The binder covered a surface of the target, a DUF4440 domain-containing protein from Pseudomonadota, formed mainly by two helical stretches, neighbouring loops and the C-terminal tail.

Target: MTIQATATVDTQDHALVRDWFKELSDHVQAVDFAAARHLFAEDFIAFGTFSNFVYGRDNAEANQWRKVWPTIDGFLWRLDDVQALVSPDRLFAVGLAVWDSTGYLPDGKPFDRKGRATVSFARKAIGEPWVATHTHMSLFRGTPDVSHGNKPSKS

Starting binder: MRRRLRRFLDDILDEFGGEPNEEFEEYVDALYEAAQEGDRRAAYRVLPAYFRYLAAEAGISDEEYWNNEFVNEVYAEASDELERLLFRRQ

Predicted complex (target, then binder):
């Protein structure tokens, strides 16, 4: 018997994946690093949009979240587009999502900074919230090399 | 408050081996203005911009910036200190 894990089925497991993305959007918009920590495993591994392996939640907060979240505006996951691929035992999942945001060139000119993410999740029991174990954030080809940042003053 | 924010930015500048100049003072003014307004997002925007300016002055390319161990270490400490300095959580 093959048990199909599919992104097209809207279940409690899928809803919890969408909840994870929704909550992360809120924390990114609020620039609330502390509130976001519980969404990620302590030994979580990230690929950032411009960074190689980032080992650990503390490192990701210090060197990814704190460098990126303050420099972008309007960060939102497209929640209706979230896909979830759930393992047969329902203790591991992959979430696939697209985000929108605004970035800034070095001179302060805005640009569309949208992208896609693949997020792996784990949990100890069915019905519990998902906790991220790996994220991979990818900007679209042609997005300016400068990912974000705004000059503090203008003449 | 401006004196404390200036010292904070000056300590970072010292890590990069620089001296205060007109552009440095513009970063101080920007941070002070954001802090006066209680604008958390605006205050946090100053720090990445300041670090990219300092890294560029030190000859660190944009591509290297994100993976440079020195920059990452100083940024993590500075970001944590900024949180404590401006927006202490209870």
């Amino acid at each position: 018997m093959t048990i199909q894990a599919t992104a097209t089925v809207d279940t409690q497991d899928h809803a919890l994946v969408r909840d994870w993305f929704k909550e992360l959007s809120d924390h990114v918009q609020a620039v609330d690093f502390a509130a976001a920590r519980h969404l990620f495993a302590e030994d979580f591994i990230a690929f950032g949009t411009f960074s190689n392996f980032v080992y650990g939640r503390d490192n990701a907060e210090a060197n990814q979240w704190r460098k990126v979240w303050p420099t972008i505006d309007g960060f939102l996951w497209r929640l209706d587009d979230v896909q979830a691929l759930v393992s047969p035992d329902r203790l591991f999942a992959v979430g696939l999502a697209v985000w929108d945001s605004t970035g800034y060139l070095p001179d302060g000119k805005p640009f569309d900074r949208k992208g896609r993410a693949t997020v792996s999740f784990a949990r100890k029991a069915i019905g519990e919230p998902w906790v991220a174990t790996h994220t991979h954030m990818s900007l679209f080809r042609g997005t300016p090399d400068v990912s974000h940042g705004n000059k503090p003053s203008k003449s | 408050m401006r004196r404390r924010l200036r010292r904070f930015l000056d300590d970072i500048l010292d890590e990069f081996g620089g001296e205060p100049n007109e552009e440095f003072e513009e970063y101080v003014d920007a941070l002070y203005e954001a802090a006066q307004e209680g604008d958390r997002r605006a205050a946090y925007r100053v720090l990445p911009a300041y670090f990219r300016y300092l890294a560029a002055e030190a000859g660190i390319s944009d591509e290297e910036y994100w993976n440079n161990e020195f920059v990452n270490e100083v940024y993590a400490e500075a970001s944590d200190e900024l949180e404590r300095l401006l927006f202490r959580r209870q």

All structures and outcomes here were predicted by computation, not measured. Each candidate was made by mutating the best binder so far, the incumbent, and was compared with it.

## Candidate 1: Arg45Gln/Arg89Leu

Binder Arg45, in helix 3, formed a salt bridge with target Asp73 and both packed against and hydrogen-bonded to Pro70. Binder Arg89 had no lasting contact. When Arg45Gln/Arg89Leu was introduced, predicted binding declined. No reliable complex emerged. Losing the charge opposite Asp73 was a plausible cause, although neither mutation was tested alone.

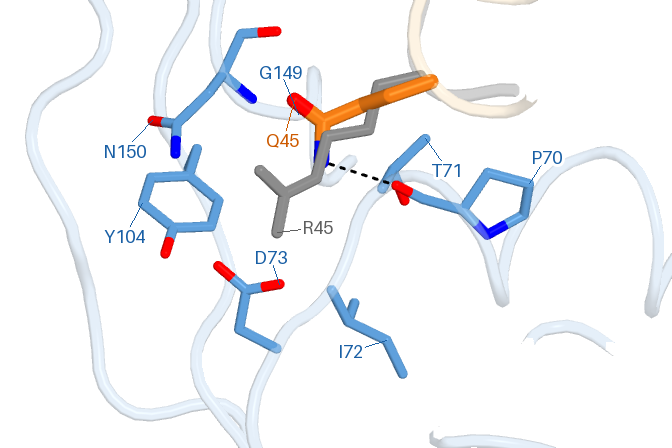
Arg45Gln near target Pro70 and Asp73, with the old side chain gray, the new one orange and target residues blue. Only one of the repeated predictions is pictured each time, with dashes for its possible hydrogen bonds; the text follows the consensus of the predictions, so the two can differ.

## Candidate 2: Arg41Tyr/Tyr44Phe

In helix 3, binder Arg41 hydrogen-bonded to the backbone of target Val28, Gln29, Trp69 and Ile72 and paired with Asp73. Binder Tyr44 lay against target Val31, Phe33 and Pro70. The modelled complex bearing Arg41Tyr/Tyr44Phe was likely far looser than the incumbent's. Its geometry was uncertain, but tyrosine could hardly reproduce arginine's hydrogen-bond network.

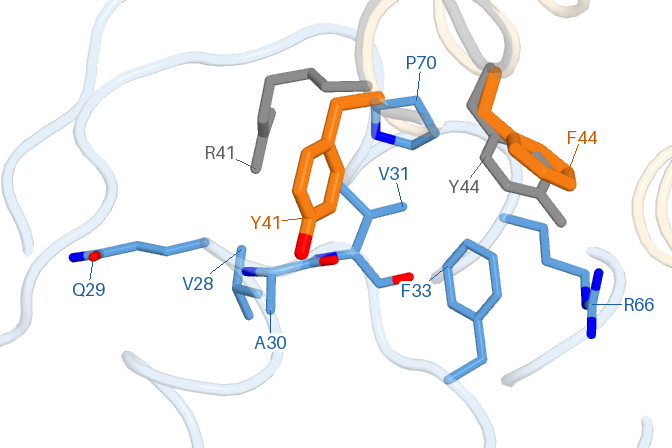
Arg41Tyr/Tyr44Phe laid onto the incumbent's pose, near target Val28, Gln29, Phe33 and Pro70.

## Candidate 3: Tyr65Leu/Asn67Val

In helix 4, binder Tyr65 grazed target Lys67, and binder Asn67 hydrogen-bonded to the backbone of target Asn52. The Tyr65Leu/Asn67Val variant was predicted to bind much worse. It could not be placed with confidence. Valine lacks asparagine's amide and suits helices poorly, either of which may have contributed.

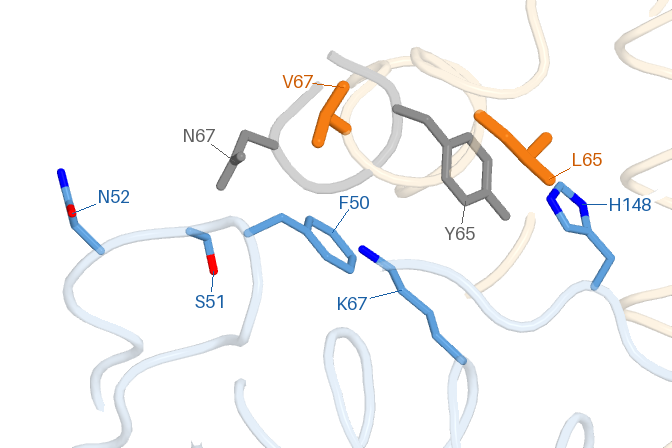
Tyr65Leu/Asn67Val near target Phe50, Asn52 and Lys67.

## Candidate 4: Arg40Lys/Ser79Ala

Binder Arg40 hydrogen-bonded to the backbone of target Val31, and binder Ser79, in helix 5, to target Arg66. With Arg40Lys/Ser79Ala introduced, predicted binding held steady, and the incumbent stayed. Lys40 made no persistent contact, Ala79 only brushed Arg66, and binder Arg41 lost its bonds to target Val28 and Trp69. These interactions appeared dispensable here.

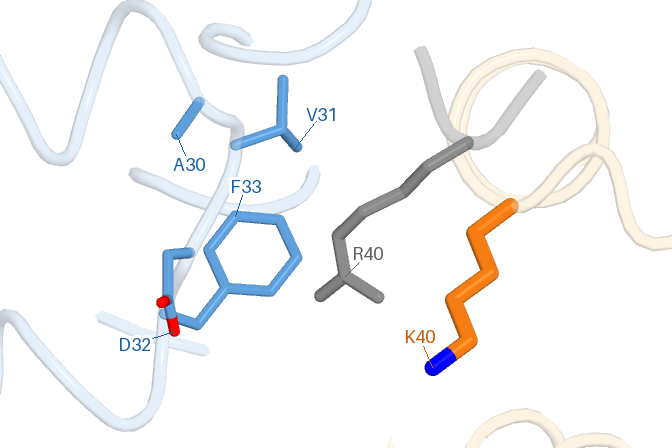
Arg40Lys near target Val31 and Asp32.

## Candidate 5: Tyr65Glu/Ala76Trp

Binder Tyr65 lightly touched target Lys67, as binder Ala76 did target Ala62 and Asn63. The complex bearing Tyr65Glu/Ala76Trp was predicted to be looser. No dependable pose was found. Tryptophan may have been too bulky for alanine's place, or the ring at position 65 may have been missed.

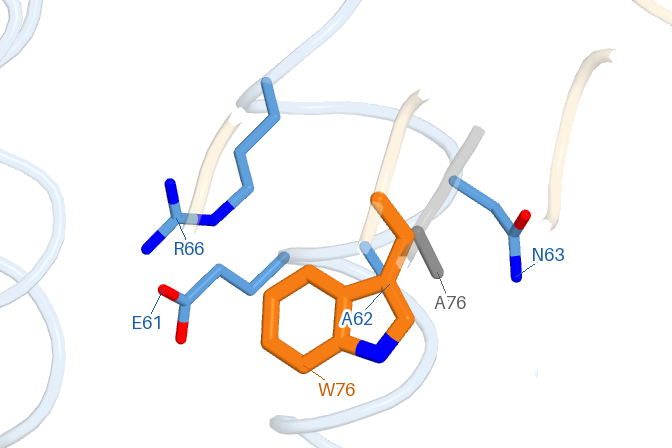
Ala76Trp near target Ala62, Asn63 and Arg66.

## Candidate 6: Tyr27Met/Arg45Glu

Binder Tyr27, in helix 2, had no regular target contact, whereas Arg45 engaged target Pro70 and Asp73. The Tyr27Met/Arg45Glu variant probably bound far worse, according to the prediction. Its placement was unresolved. Glutamate facing Asp73 would turn attraction into repulsion, though Tyr27Met might also have disturbed the fold.

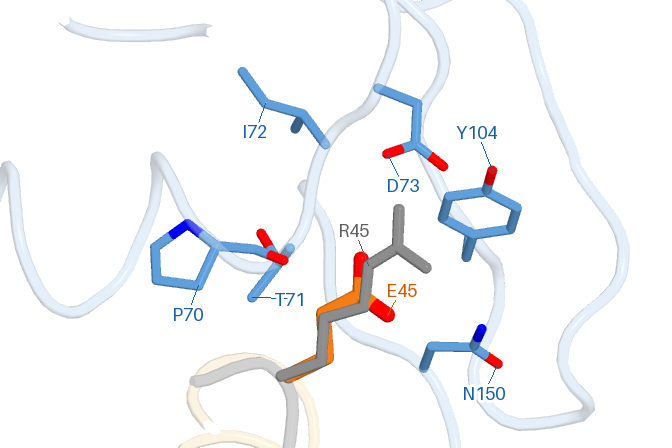
Arg45Glu laid onto the incumbent's pose, near target Pro70 and Asp73.

## Candidate 7: Arg41Phe

Binder Arg41 bridged the target backbone around Val28 and Trp69 and paired with Asp73. When Arg41Phe was introduced, predicted binding declined sharply. No credible complex remained. This single mutation isolated Arg41, suggesting that the site needed a charged hydrogen-bond donor that an aromatic ring could not replace.

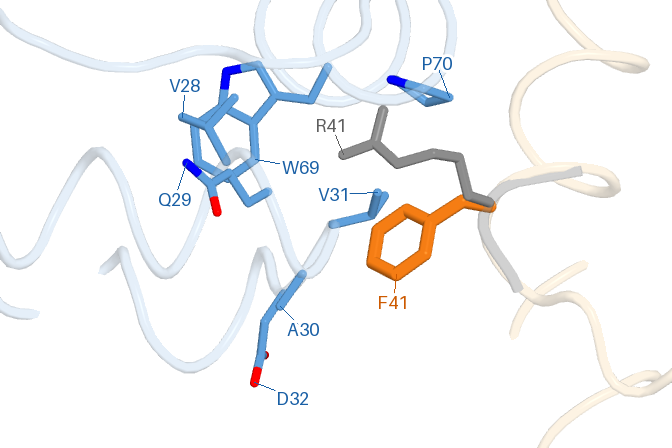
Arg41Phe laid onto the incumbent's pose, near target Val28, Gln29 and Trp69.

## Candidate 8: Tyr44Phe/Asp80Arg

Binder Tyr44 rested on target Val31, Phe33 and Pro70, while binder Asp80 held no steady contact. The modelled complex bearing Tyr44Phe/Asp80Arg was likely much looser. Its pose was unreliable, and the original contacts did not explain the loss. Arg80 might have been repelled by target Arg66, which lay against the neighbouring binder Ser79.

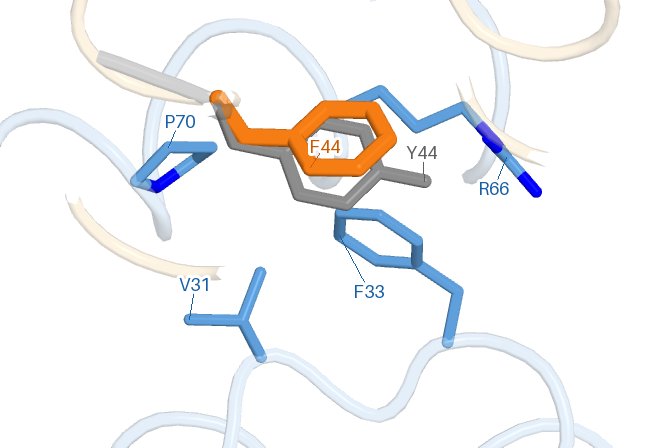
Tyr44Phe laid onto the incumbent's pose, near target Val31, Phe33 and Pro70.

## Candidate 9: Ala49Ser/Asp62Tyr

Binder Ala49 had no stable contact, and binder Asp62 skimmed target Val146. The Ala49Ser/Asp62Tyr variant was expected to bind about equally and was not retained. Tyr62 packed against target Phe50 and Val146 and hydrogen-bonded to the Asp145 backbone. Ser49 stayed unengaged, while binder Arg45 reached target Gly149. The added contacts brought no evident benefit.

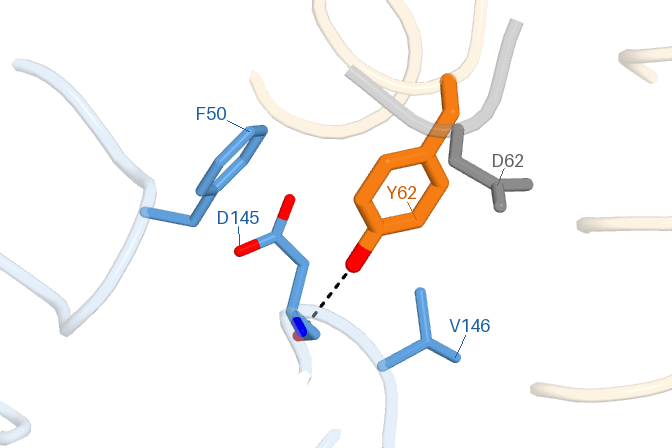
Asp62Tyr near target Phe50, Asp145 and Val146.

## Candidate 10: Arg40Phe

Binder Arg40 donated a hydrogen bond to the backbone of target Val31. With Arg40Phe introduced, predicted binding declined. The binder had no well-defined position. Since lysine had been tolerated without that bond, the site probably preferred a flexible, positive side chain, perhaps because target Asp32 lay nearby.

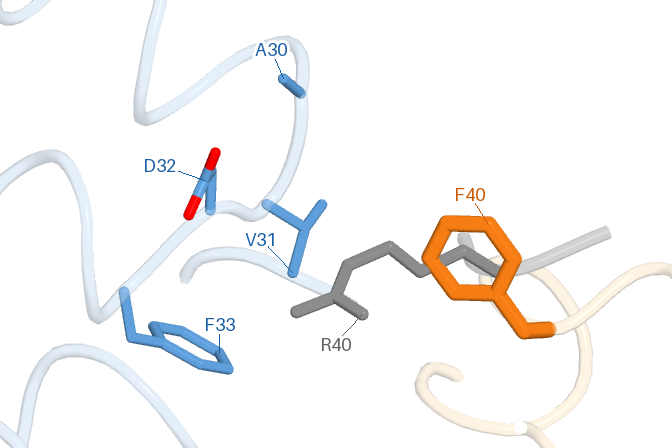
Arg40Phe near target Val31, Asp32 and Phe33.

## Candidate 11: Glu26Asp

Binder Glu26, in helix 2, had no sustained target contact. The modelled complex bearing Glu26Asp was likely no different, so the incumbent stood. Asp26 was equally uninvolved, consistent with a charge-preserving change outside the interface.

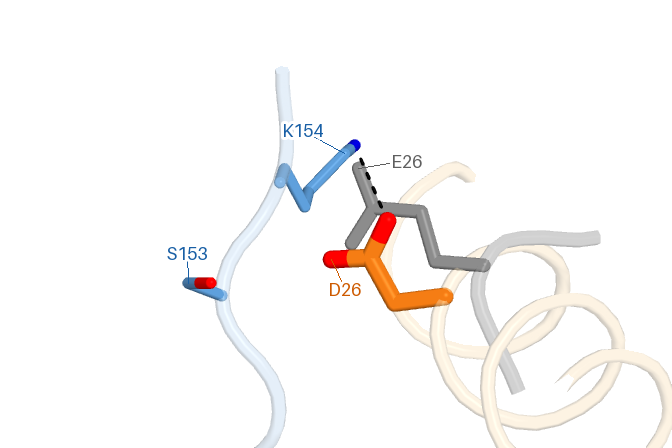
Glu26Asp with target Ser153 and Lys154.

## Candidate 12: Ala49Ser/Tyr75Phe

Binder Ala49 did not engage the target. Binder Tyr75, in helix 5, lay along target Arg66 and Lys67 and hydrogen-bonded to the Arg66 backbone. The Ala49Ser/Tyr75Phe variant was predicted to bind better and became the incumbent. Phe75 kept the packing without the hydrogen bond, Ser49 grazed target His148, and binder Arg45 again reached target Gly149. A ring against those long side chains apparently sufficed, though the gain could not be assigned to either mutation.

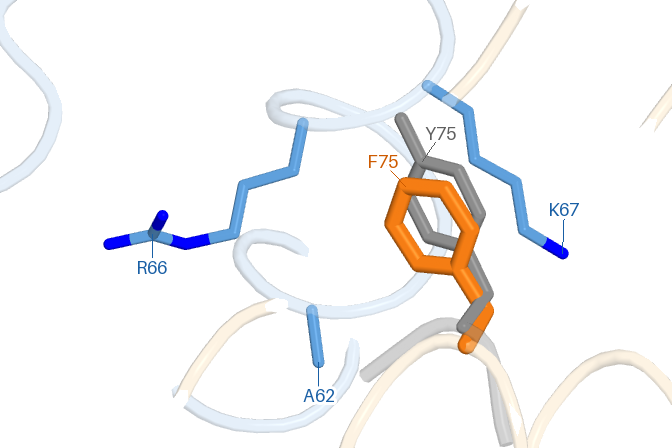
Tyr75Phe near target Ala62, Arg66 and Lys67.

## Candidate 13: Tyr44Phe

Binder Tyr44 still sat on target Val31, Phe33 and Pro70. When Tyr44Phe was introduced alone, predicted binding improved, and the mutation was kept. Phe44 packed against Phe33 and Pro70, a nonpolar patch that probably had little use for a hydroxyl. The losses in candidates 2 and 8 thus more likely came from the accompanying mutations, although the incumbent had since changed.

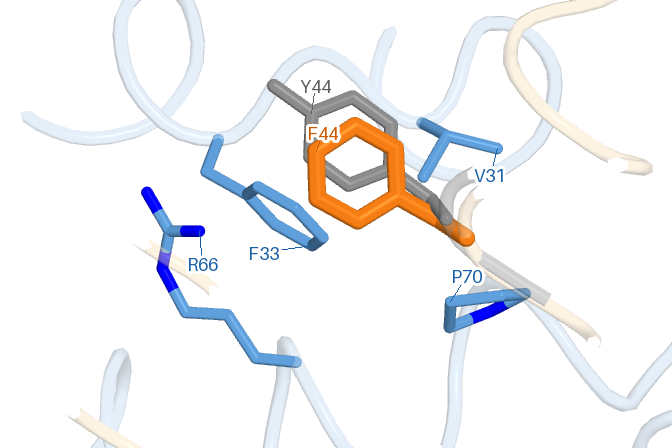
Tyr44Phe near target Val31, Phe33 and Pro70.

## Candidate 14: Arg52Glu/Ser79Lys

Binder Arg52, in helix 3, leaned on target Val146, and binder Ser79 hydrogen-bonded to target Arg66. The complex bearing Arg52Glu/Ser79Lys was predicted to be far looser. No trustworthy arrangement emerged. Lys79 may have been repelled by Arg66, and Glu52 may have suited the tail's backbone carbonyls poorly.

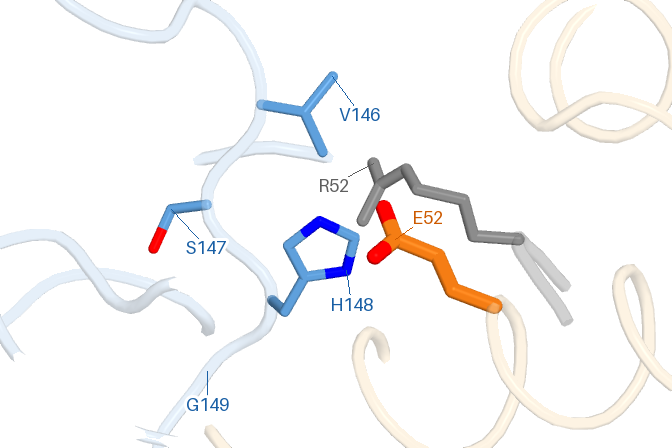
Arg52Glu near target Val146, Ser147, His148 and Gly149.

## Candidate 15: Pro48Val/Arg52Gln

In helix 3, binder Pro48 contacted target Lys67 and Thr71, and Arg52 contacted target Val146. The Pro48Val/Arg52Gln variant was expected to bind better and replaced the incumbent. Val48 additionally reached target Pro70, while Gln52 hydrogen-bonded to the backbone of target Ser147 and Gly149 and packed against His148. Binder Asp62 and Glu63 gained packing with target Val146 and Phe50, respectively. A neutral amide gripping the tail, a helix relieved of proline, or both could have helped.

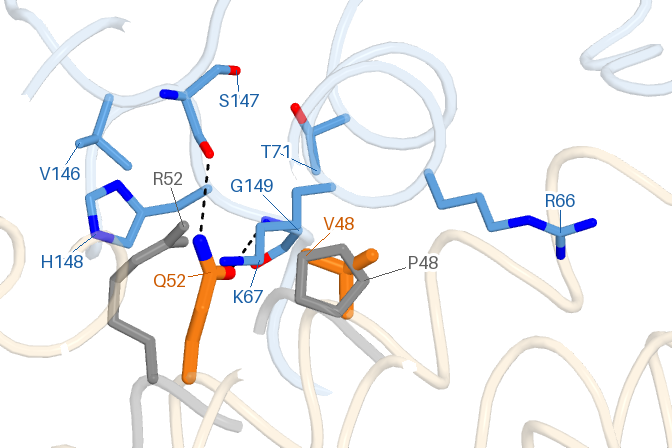
Pro48Val/Arg52Gln near target Lys67, Thr71, Ser147 and Gly149.

## Candidate 16: Val46Thr/Tyr65Phe

Binder Val46 now had no consistent contact, and Tyr65 only skimmed target Lys67. With Val46Thr/Tyr65Phe introduced, predicted binding held steady, and neither mutation was kept. Thr46 remained unengaged, while Phe65 packed against Lys67 and hydrogen-bonded to it through its own backbone. The tyrosine hydroxyl appeared unnecessary.

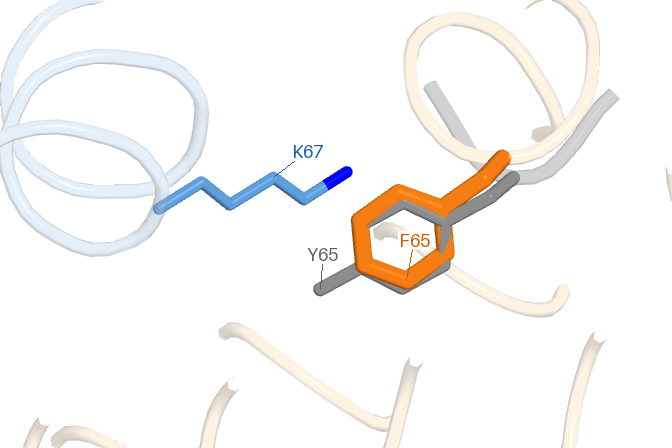
Tyr65Phe beside target Lys67.

## Candidate 17: Glu23Asp/Arg45Met

Binder Glu23 formed a salt bridge with target Lys151, and Arg45 engaged target Pro70, Asp73 and Gly149. The modelled complex bearing Glu23Asp/Arg45Met was likely looser. Asp23 preserved its salt bridge. Met45 still packed against Pro70 and Gly149 but lost the Pro70 hydrogen bond and the Asp73 salt bridge, and some packing elsewhere disappeared. As in candidates 1 and 6, arginine's charged tip was probably missed.

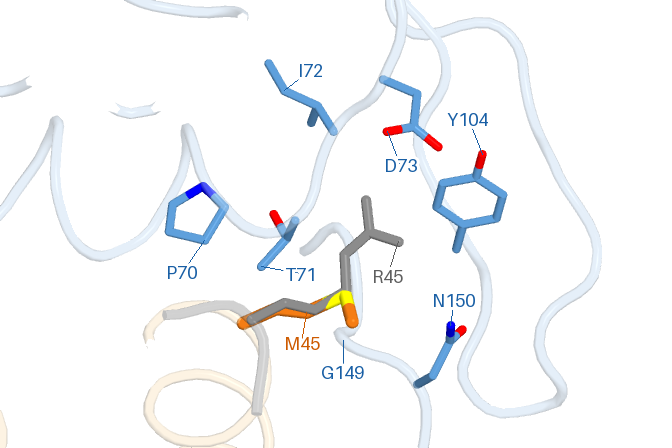
Arg45Met near target Pro70, Asp73 and Gly149.

## Candidate 18: Trp66Phe/Arg88Gly

Binder Trp66, in helix 4, lay against target Phe50, Val68 and Val146, while binder Arg88 had no lasting contact. The Trp66Phe/Arg88Gly variant was predicted to bind better and was adopted. Phe66 retained Phe50 and Val68 and exchanged Val146 for target Lys67, and Gly88 remained uninvolved. The smaller ring may have fitted better, though an indirect effect of Arg88Gly was not excluded.

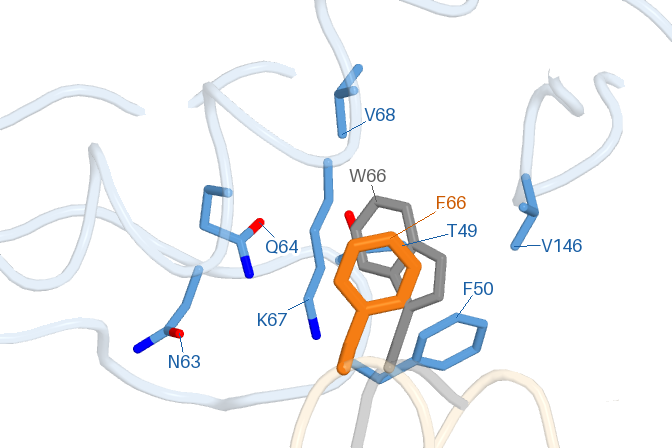
Trp66Phe near target Phe50, Lys67, Val68 and Val146.

## Interface preferences

Candidate 18 was the best overall, with a confidently modelled interface and far better predicted binding than the start. It carried Tyr44Phe, Pro48Val, Ala49Ser, Arg52Gln, Trp66Phe, Tyr75Phe and Arg88Gly.

Final binder: MRRRLRRFLDDILDEFGGEPNEEFEEYVDALYEAAQEGDRRAAFRVLVSYFQYLAAEAGISDEEYFNNEFVNEVFAEASDELERLLFGRQ

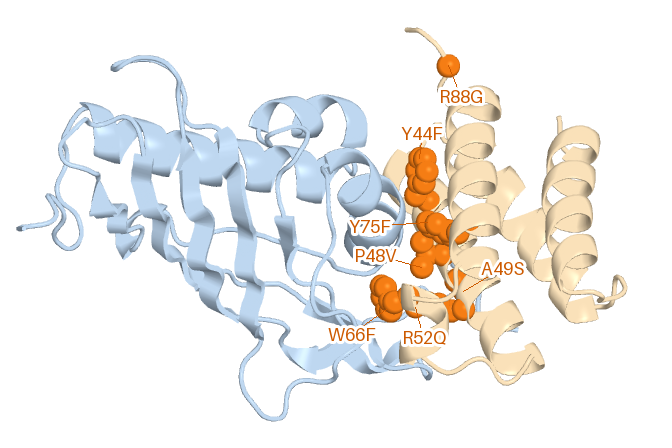
The final complex, with the target pale blue, the binder pale orange and side chains that differ from the start as orange spheres.

The predictions favored arginines at binder positions 41 and 45, which paired with target Asp73 and bonded to the nearby backbone, and a flexible positive residue at 40. Around them they favored nonpolar packing: binder Phe44 on target Phe33 and Pro70, Val48 on Pro70 and Thr71, Phe66 on Phe50 and Val68, and Phe75 along Arg66 and Lys67. The target's tail appeared to suit neutral polar residues at binder positions 49 and 52, with an acid at 23 facing Lys151. Among the retained mutations, only Tyr44Phe was tested alone.

The predictions disfavored aromatic residues at binder positions 40 and 41 and every tested replacement of Arg45. On weaker evidence from paired mutations, they also argued against losing binder Asn67, an acid at 52, a bulky side chain at 76, and positive charge at 79 or 80 near target Arg66.